# Fitting an antibody to ribonuclease inhibitor

One glutamine on a helix of ribonuclease inhibitor touches three residues of our starting antibody Fv at once. Nearby, the antibody's CDR-H3 loop runs along a target strand. All structures and binding effects here are computed, not measured.

Target: MKLDIQCEQLSDARWTELLPLIQQYEVVRLDDCGLTEVRCKDIGSALQANPSLTELSLRTNELGDGGVLLVLQGLQSPTCKIQKLSLQNCCLTEAGCSVLPG

Starting design: VH: EVQLVESGGGVVQPGGSLRLSCAASGFLSSHFNPHWVRQAPGKGLEWVSVIEVEGGNTYYADSVKGRFSISRDDSKNSLYLQMNSLRTEDTALYYCAKMQILELDDGEPSIAYMAVWGQGTTVTVSS VL: QSVLTQPPSASGTPGQRVTISCSGSSSSFGELAVNWYQQLPGTAPKLLIYSNFIRFSGVPDRFSGSKSGTSASLAISGLQSEDEADYYCAAVEGEYREVFGGGTKLTVL

In silico complex, binder last:
């Protein structure tokens, strides 16, 4: 199952509907969706519980260092199947760039 | 609970052979690249070999090329290291480990680390 | 292939800050991500830091990593007696080979 949303500002109600899918789907892409650090806590928890995830994209969301770390923490389980991660344009401060190796 | 358990170590004379096994439990091993890493007595860690999940490509440290062969059996959730033409410098504690690899965007180094290690199996090569 | 150089030993007293350096021989080291592993006596290595800076789950925030050019550092603040261990830096050359430094034996005085 694949979730792919681009260029959509997600209301709180819509976000609540998407969280179960983020927890279950093999491919999750939420690019340019107005996501912030606040929602990364929900994402991190959903990813930690997702046994099927192979690809995650959160490009062009203002996550910051804190948001990126919450996402990475959700992916550290040795049962996680993730292979591809896209976080381009997610750190808007100098400190934000320091949590990714590039 | 995620576990890696190595076995098959022992004492062998130079020129001999051994086959190491690593059994995995508690996770889907087909999604992590499995490695062998060794540690000679009183020495540091030395990477030995990997077999890729995709395509089954194998790679070896120069010190063991042509003598060691890594393989896997996904039906048994197991990893193997066939060691031939053993030398005294192959004496070490042999670990299997699973490497998490995350491919990032263009121009960025991948995120890769060994998060799961076994406790090791000892190989002693002595006359 | 890169060669990673660490001091063979380091020491400190409880409560102090200790740093362990790691330098690469290859010109490409600056582009490689550095991992740090702790090996307590008689045990398998345990991941502390990955991608230069990122603490692995469960690692206390008194452990930190940094990288500048051809050198990386592990810092341990508020040193405790249980930190006495061997510490290894490592770099992944490509996605499937991890090259380890020679290790640093940390003694807590």

Antibody residues are marked VH or VL and numbered sequentially along each chain; unmarked residues belong to the target. Each round mutates the running best, initially the starting design, and is compared with it.

## Round 1

With aspartate in place of VH Glu108 and phenylalanine in place of VL Tyr50, would the antibody lose grip? Prediction: yes, by a lot.

VH position 108, in CDR-H3, makes no steady contact either way. The framework residue VL Tyr50 hydrogen-bonds to Gln76, the helix glutamine. Phenylalanine still touches it but lacks the hydroxyl for that bond, a plausible cause, though neither mutation is tested alone.

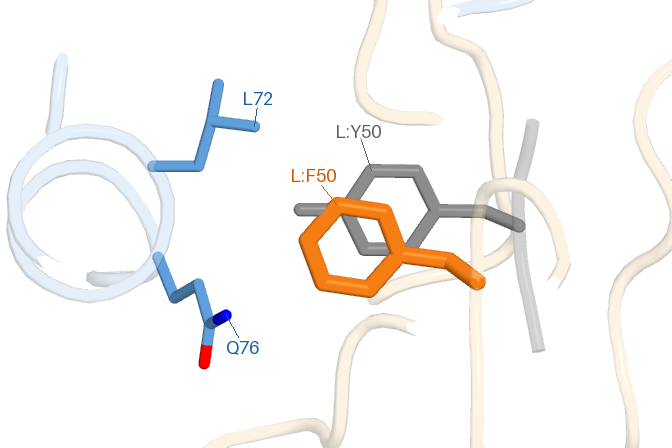
Phenylalanine in place of VL Tyr50 near Leu72 and Gln76, with the old side chain gray, the new orange and the target blue. Here and below, any dashes link polar atoms that lie close in one sampled model; some don't hold up in repeat predictions, and the text doesn't count them.

## Round 2

Tighter or looser binding with glutamate in place of VH His31? Prediction: neither, really.

This CDR-H1 position keeps its contact with Lys81 and adds a salt bridge. Exposed charge pairs compete with water, which may explain the lack of benefit. The running best stands.

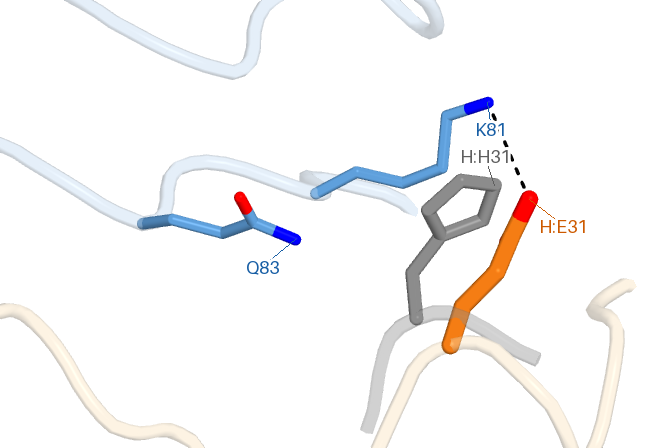
Glutamate in place of VH His31, with Lys81 and Gln83.

## Round 3

Phenylalanine in place of VH Tyr113 and isoleucine in place of VL Phe53: gain, loss or neutral? Prediction: loss.

VH Tyr113 only grazes Leu75 and Gln76, and phenylalanine holds no steady contact. In CDR-L2, VL Phe53 rests on Ser98, while isoleucine meets Val99 instead. New contacts elsewhere apparently fail to compensate.

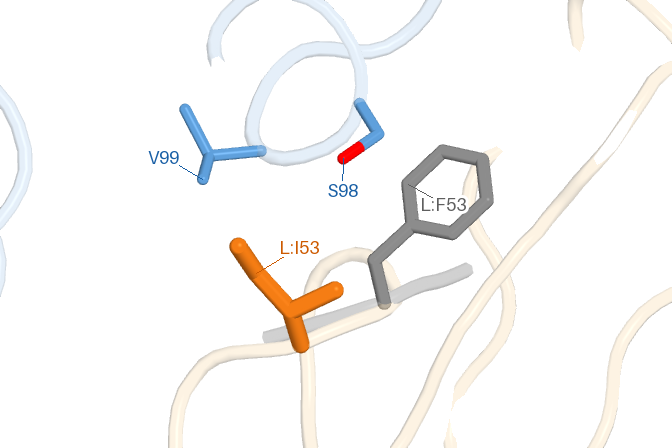
Isoleucine in place of VL Phe53, with Ser98 and Val99.

## Round 4

Would phenylalanine in place of VH Leu102 and histidine in place of VL Tyr50 loosen the grip? Prediction: yes, sharply.

VH Leu102, in CDR-H3, nestles against Ile82, Gln83 and Leu85. The variant has no reliable pose, so its contacts are unknown. A bulky ring might crowd that patch, or histidine might fall short of Gln76.

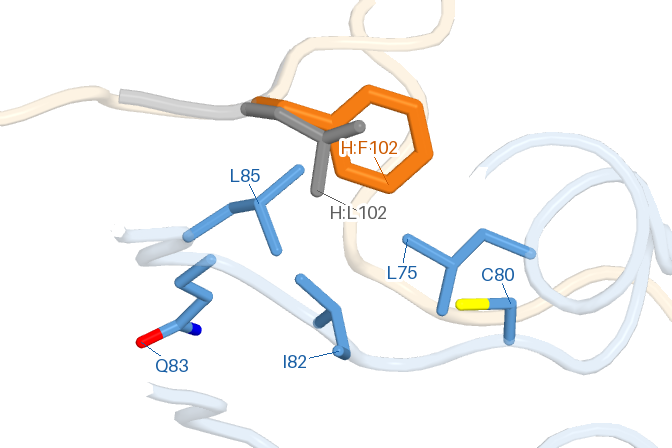
Phenylalanine in place of VH Leu102, with Leu75, Cys80, Ile82, Gln83 and Leu85.

## Round 5

Tighter or looser with histidine in place of VH Ile101 and valine in place of VL Phe56? Prediction: looser.

Either residue at VH position 101 merely brushes Ile82 and Gln83. VL Phe56 lies against Gln76, which the smaller valine hardly reaches. Losing that aromatic cover may be the cost, though the mutations come together.

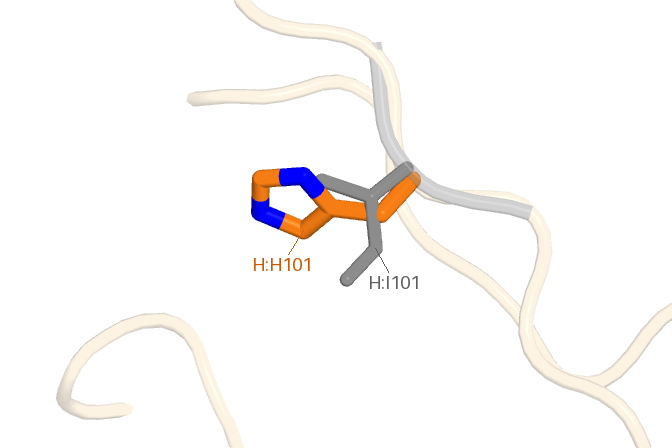
Histidine in place of VH Ile101, with no target residue near enough to draw.

## Round 6

Gain, loss or neutral for leucine in place of VH Gly26 and phenylalanine in place of VH Leu28? Prediction: a large loss.

VH position 26 skims Thr79 before and after, and position 28 loses only a faint touch on Lys81. These contacts explain little. Glycine permits unusual backbone angles, so CDR-H1's shape may be disturbed.

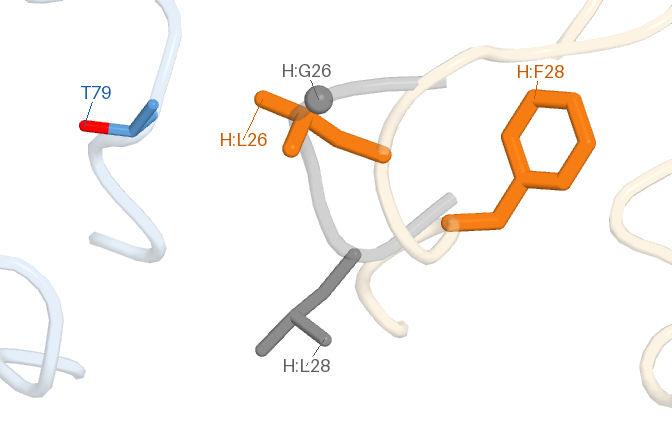
Leucine in place of VH Gly26 and phenylalanine in place of VH Leu28 near Thr79, with the old binder laid onto the new pose.

## Round 7

With aspartate in place of VH Leu102, would the antibody lose grip? Prediction: yes, severely.

No trustworthy pose emerges, and this single mutation is responsible. Leucine covers the greasy side chains of Ile82 and Leu85. Aspartate would probably have to shed water there without finding a charged partner.

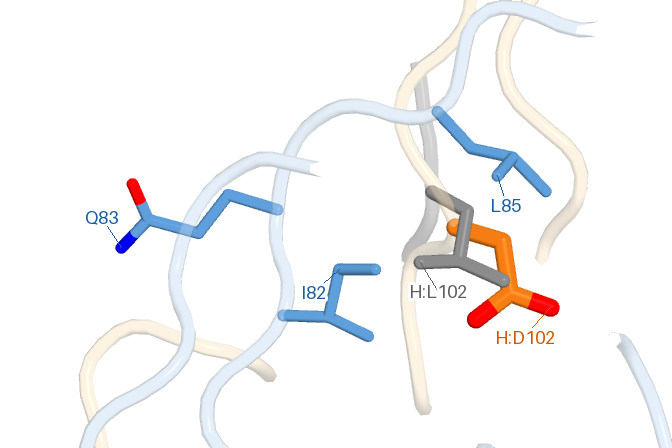
Aspartate in place of VH Leu102 near Ile82, Gln83 and Leu85, with the variant laid onto the earlier design's pose.

## Round 8

Tighter or looser with lysine in place of VH Pro109 and isoleucine in place of VL Ala33? Prediction: looser.

Both original residues touch Pro101. Lysine keeps that contact, but isoleucine, in CDR-L1, does not. VH Asp105 also stops leaning on Ser86, hinting that CDR-H3 shifts without its rigid proline.

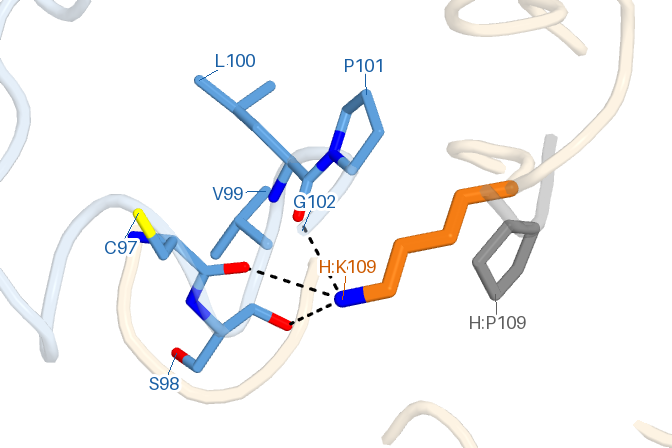
Lysine in place of VH Pro109, with the target stretch from Cys97 to Gly102.

## Round 9

Valine in place of VH Ile101: gain, loss or neutral? Prediction: neutral.

Both branched, nonpolar side chains make only glancing contact with Ile82 and Gln83, so one carbon fewer seems to matter little. The starting design remains the running best.

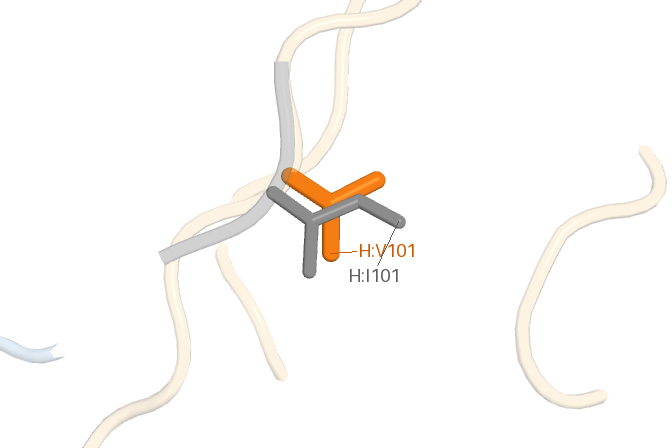
Valine in place of VH Ile101, with no target residue close enough to show.

## Round 10

Would aspartate in place of VH His31 and valine in place of VH Leu102 loosen the grip? Prediction: no, it would tighten.

VH Asp31 adds a salt bridge to Lys81. VH Val102 keeps Ile82 and Leu85 and trades Gln83 for Lys84; compact and strand-friendly, valine may suit this patch. Glutamate's similar bridge brought no gain in round 2, but neither mutation here is isolated. Both enter the running best.

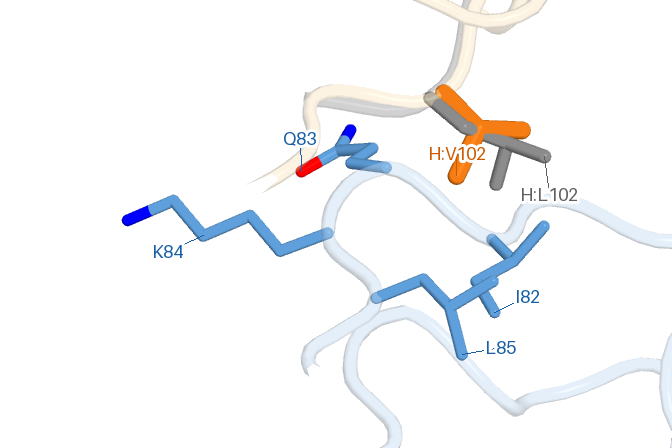
Valine in place of VH Leu102, with Ile82, Gln83, Lys84 and Leu85.

## Round 11

Tighter or looser with serine in place of VH Gly26 and histidine in place of VH Asp105? Prediction: much looser.

The variant finds no dependable pose. VH Asp105 hydrogen-bonds to Ser86 and the Leu87 backbone and touches Gln88, a polar network that bulkier histidine may disrupt. Replacing the glycine near Thr79 could also contribute.

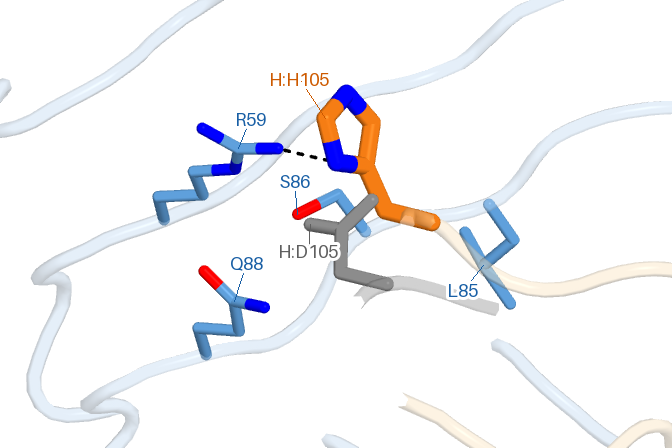
Histidine in place of VH Asp105, with Arg59, Leu85, Ser86 and Gln88.

## Round 12

Gain, loss or neutral for leucine in place of VH Pro109? Prediction: loss.

Leucine still meets Pro101, but VH Asp105 loses its hydrogen bond to Ser86 and VH Val102 leaves Lys84. Although VH Asp106 gains a salt bridge to Arg59, the changes suggest that proline helps hold CDR-H3 in position.

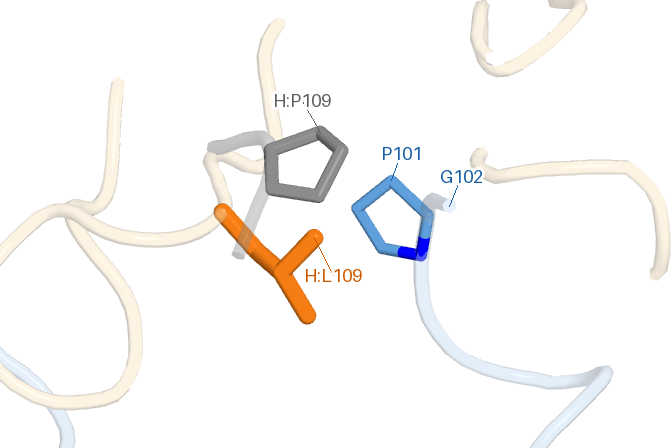
Leucine in place of VH Pro109, with Pro101 and Gly102.

## Round 13

With glutamine in place of VH Glu103, would the antibody lose grip? Prediction: no, its grip would tighten.

Both residues form backbone-to-backbone hydrogen bonds with Gln83 and Leu85, so the contacts don't explain the gain. A neutral side chain may be easier to bring against the target. This mutation joins the running best.

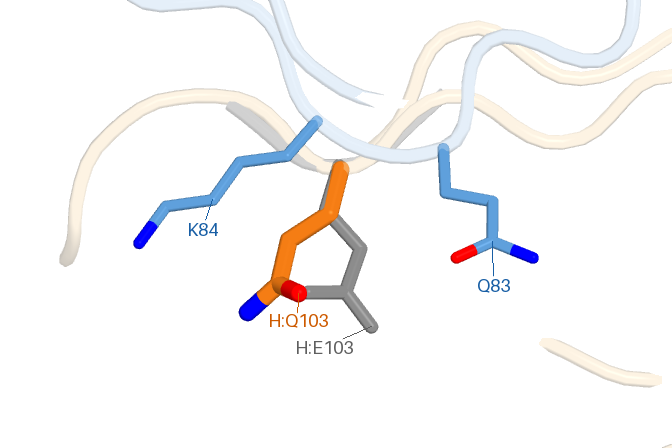
Glutamine in place of VH Glu103, with Gln83 and Lys84.

## Round 14

Tighter or looser with isoleucine in place of VH Leu104? Prediction: looser.

Leucine touches Leu85 and Leu100; isoleucine keeps Leu85 but swaps Leu100 for Val99 and Pro101. VH Val102 loses Lys84 and Leu85, and VH Asp105 its bond to Ser86. Branching nearer the backbone seems to unsettle the neighbors.

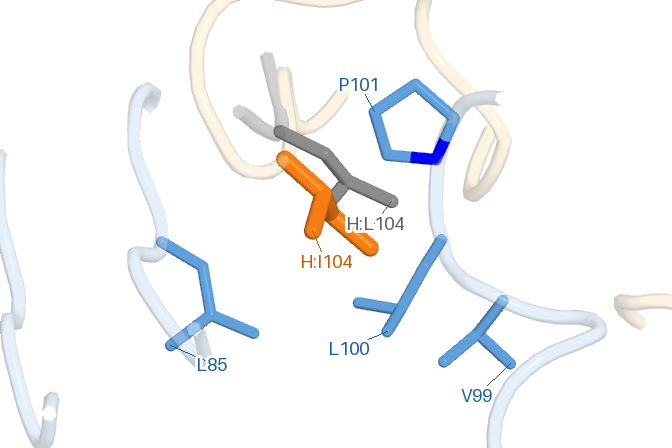
Isoleucine in place of VH Leu104, with Leu85, Val99, Leu100 and Pro101.

## Round 15

Arginine in place of VH Val53 and asparagine in place of VH Gln100: gain, loss or neutral? Prediction: loss.

Arginine reaches from CDR-H2 to Gln83, where valine had no steady contact. VH position 100 stays marginal, drifting from Leu75 and Ile82 toward Ser77 and Pro78. VL Tyr50 loses its bond to Gln76 and VH Val102 leaves Leu85, which may outweigh the additions.

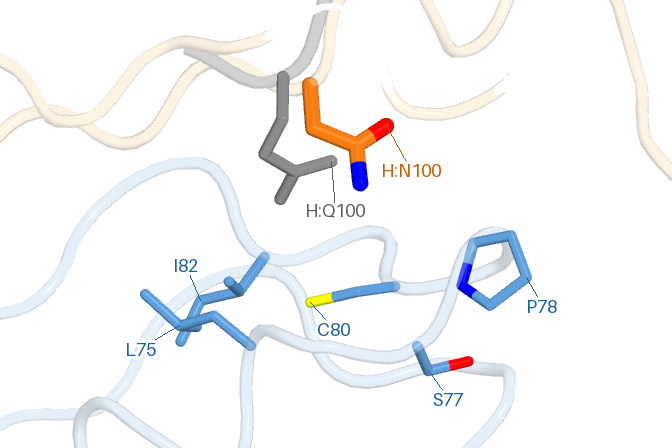
Asparagine in place of VH Gln100, with Leu75, Ser77, Pro78, Cys80 and Ile82.

## What this target wants

The best design comes from round 13. It carries VH Asp31, Val102 and Gln103, and is predicted to bind far better than the start.

Final design: VH: EVQLVESGGGVVQPGGSLRLSCAASGFLSSDFNPHWVRQAPGKGLEWVSVIEVEGGNTYYADSVKGRFSISRDDSKNSLYLQMNSLRTEDTALYYCAKMQIVQLDDGEPSIAYMAVWGQGTTVTVSS VL: QSVLTQPPSASGTPGQRVTISCSGSSSSFGELAVNWYQQLPGTAPKLLIYSNFIRFSGVPDRFSGSKSGTSASLAISGLQSEDEADYYCAAVEGEYREVFGGGTKLTVL

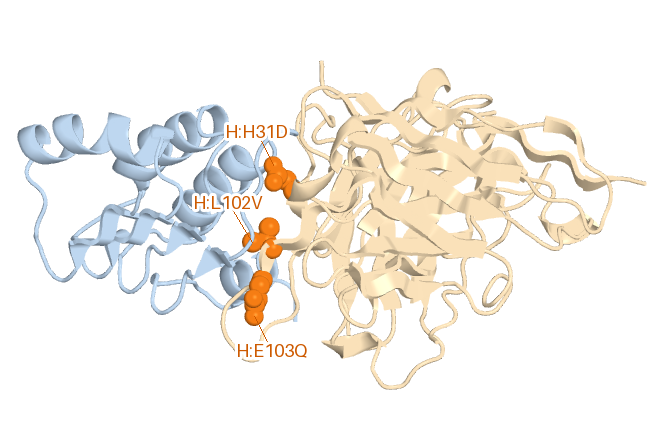
The final complex, with the target pale blue, the binder pale orange and the changed side chains as orange spheres.

The predictions favor a CDR-H3 that follows the target strand closely: a compact nonpolar residue at VH 102 against Ile82 and Leu85, glutamine at VH 103, and leucine at VH 104. VH Asp105 supplies polar contacts to Ser86, Leu87 and, in the final model, Arg59, while VH Pro109 appears to brace the loop.

They also favor keeping VL Tyr50 and Phe56 around Gln76, and VL Phe53 on Ser98, although these were changed only in paired mutations. An acid at VH 31 complements Lys81 but shows no benefit alone.

Avoid aspartate at VH 102 and leucine at VH 109, and be wary of replacing VH Gly26. In these models, new contacts rarely pay when established ones slip.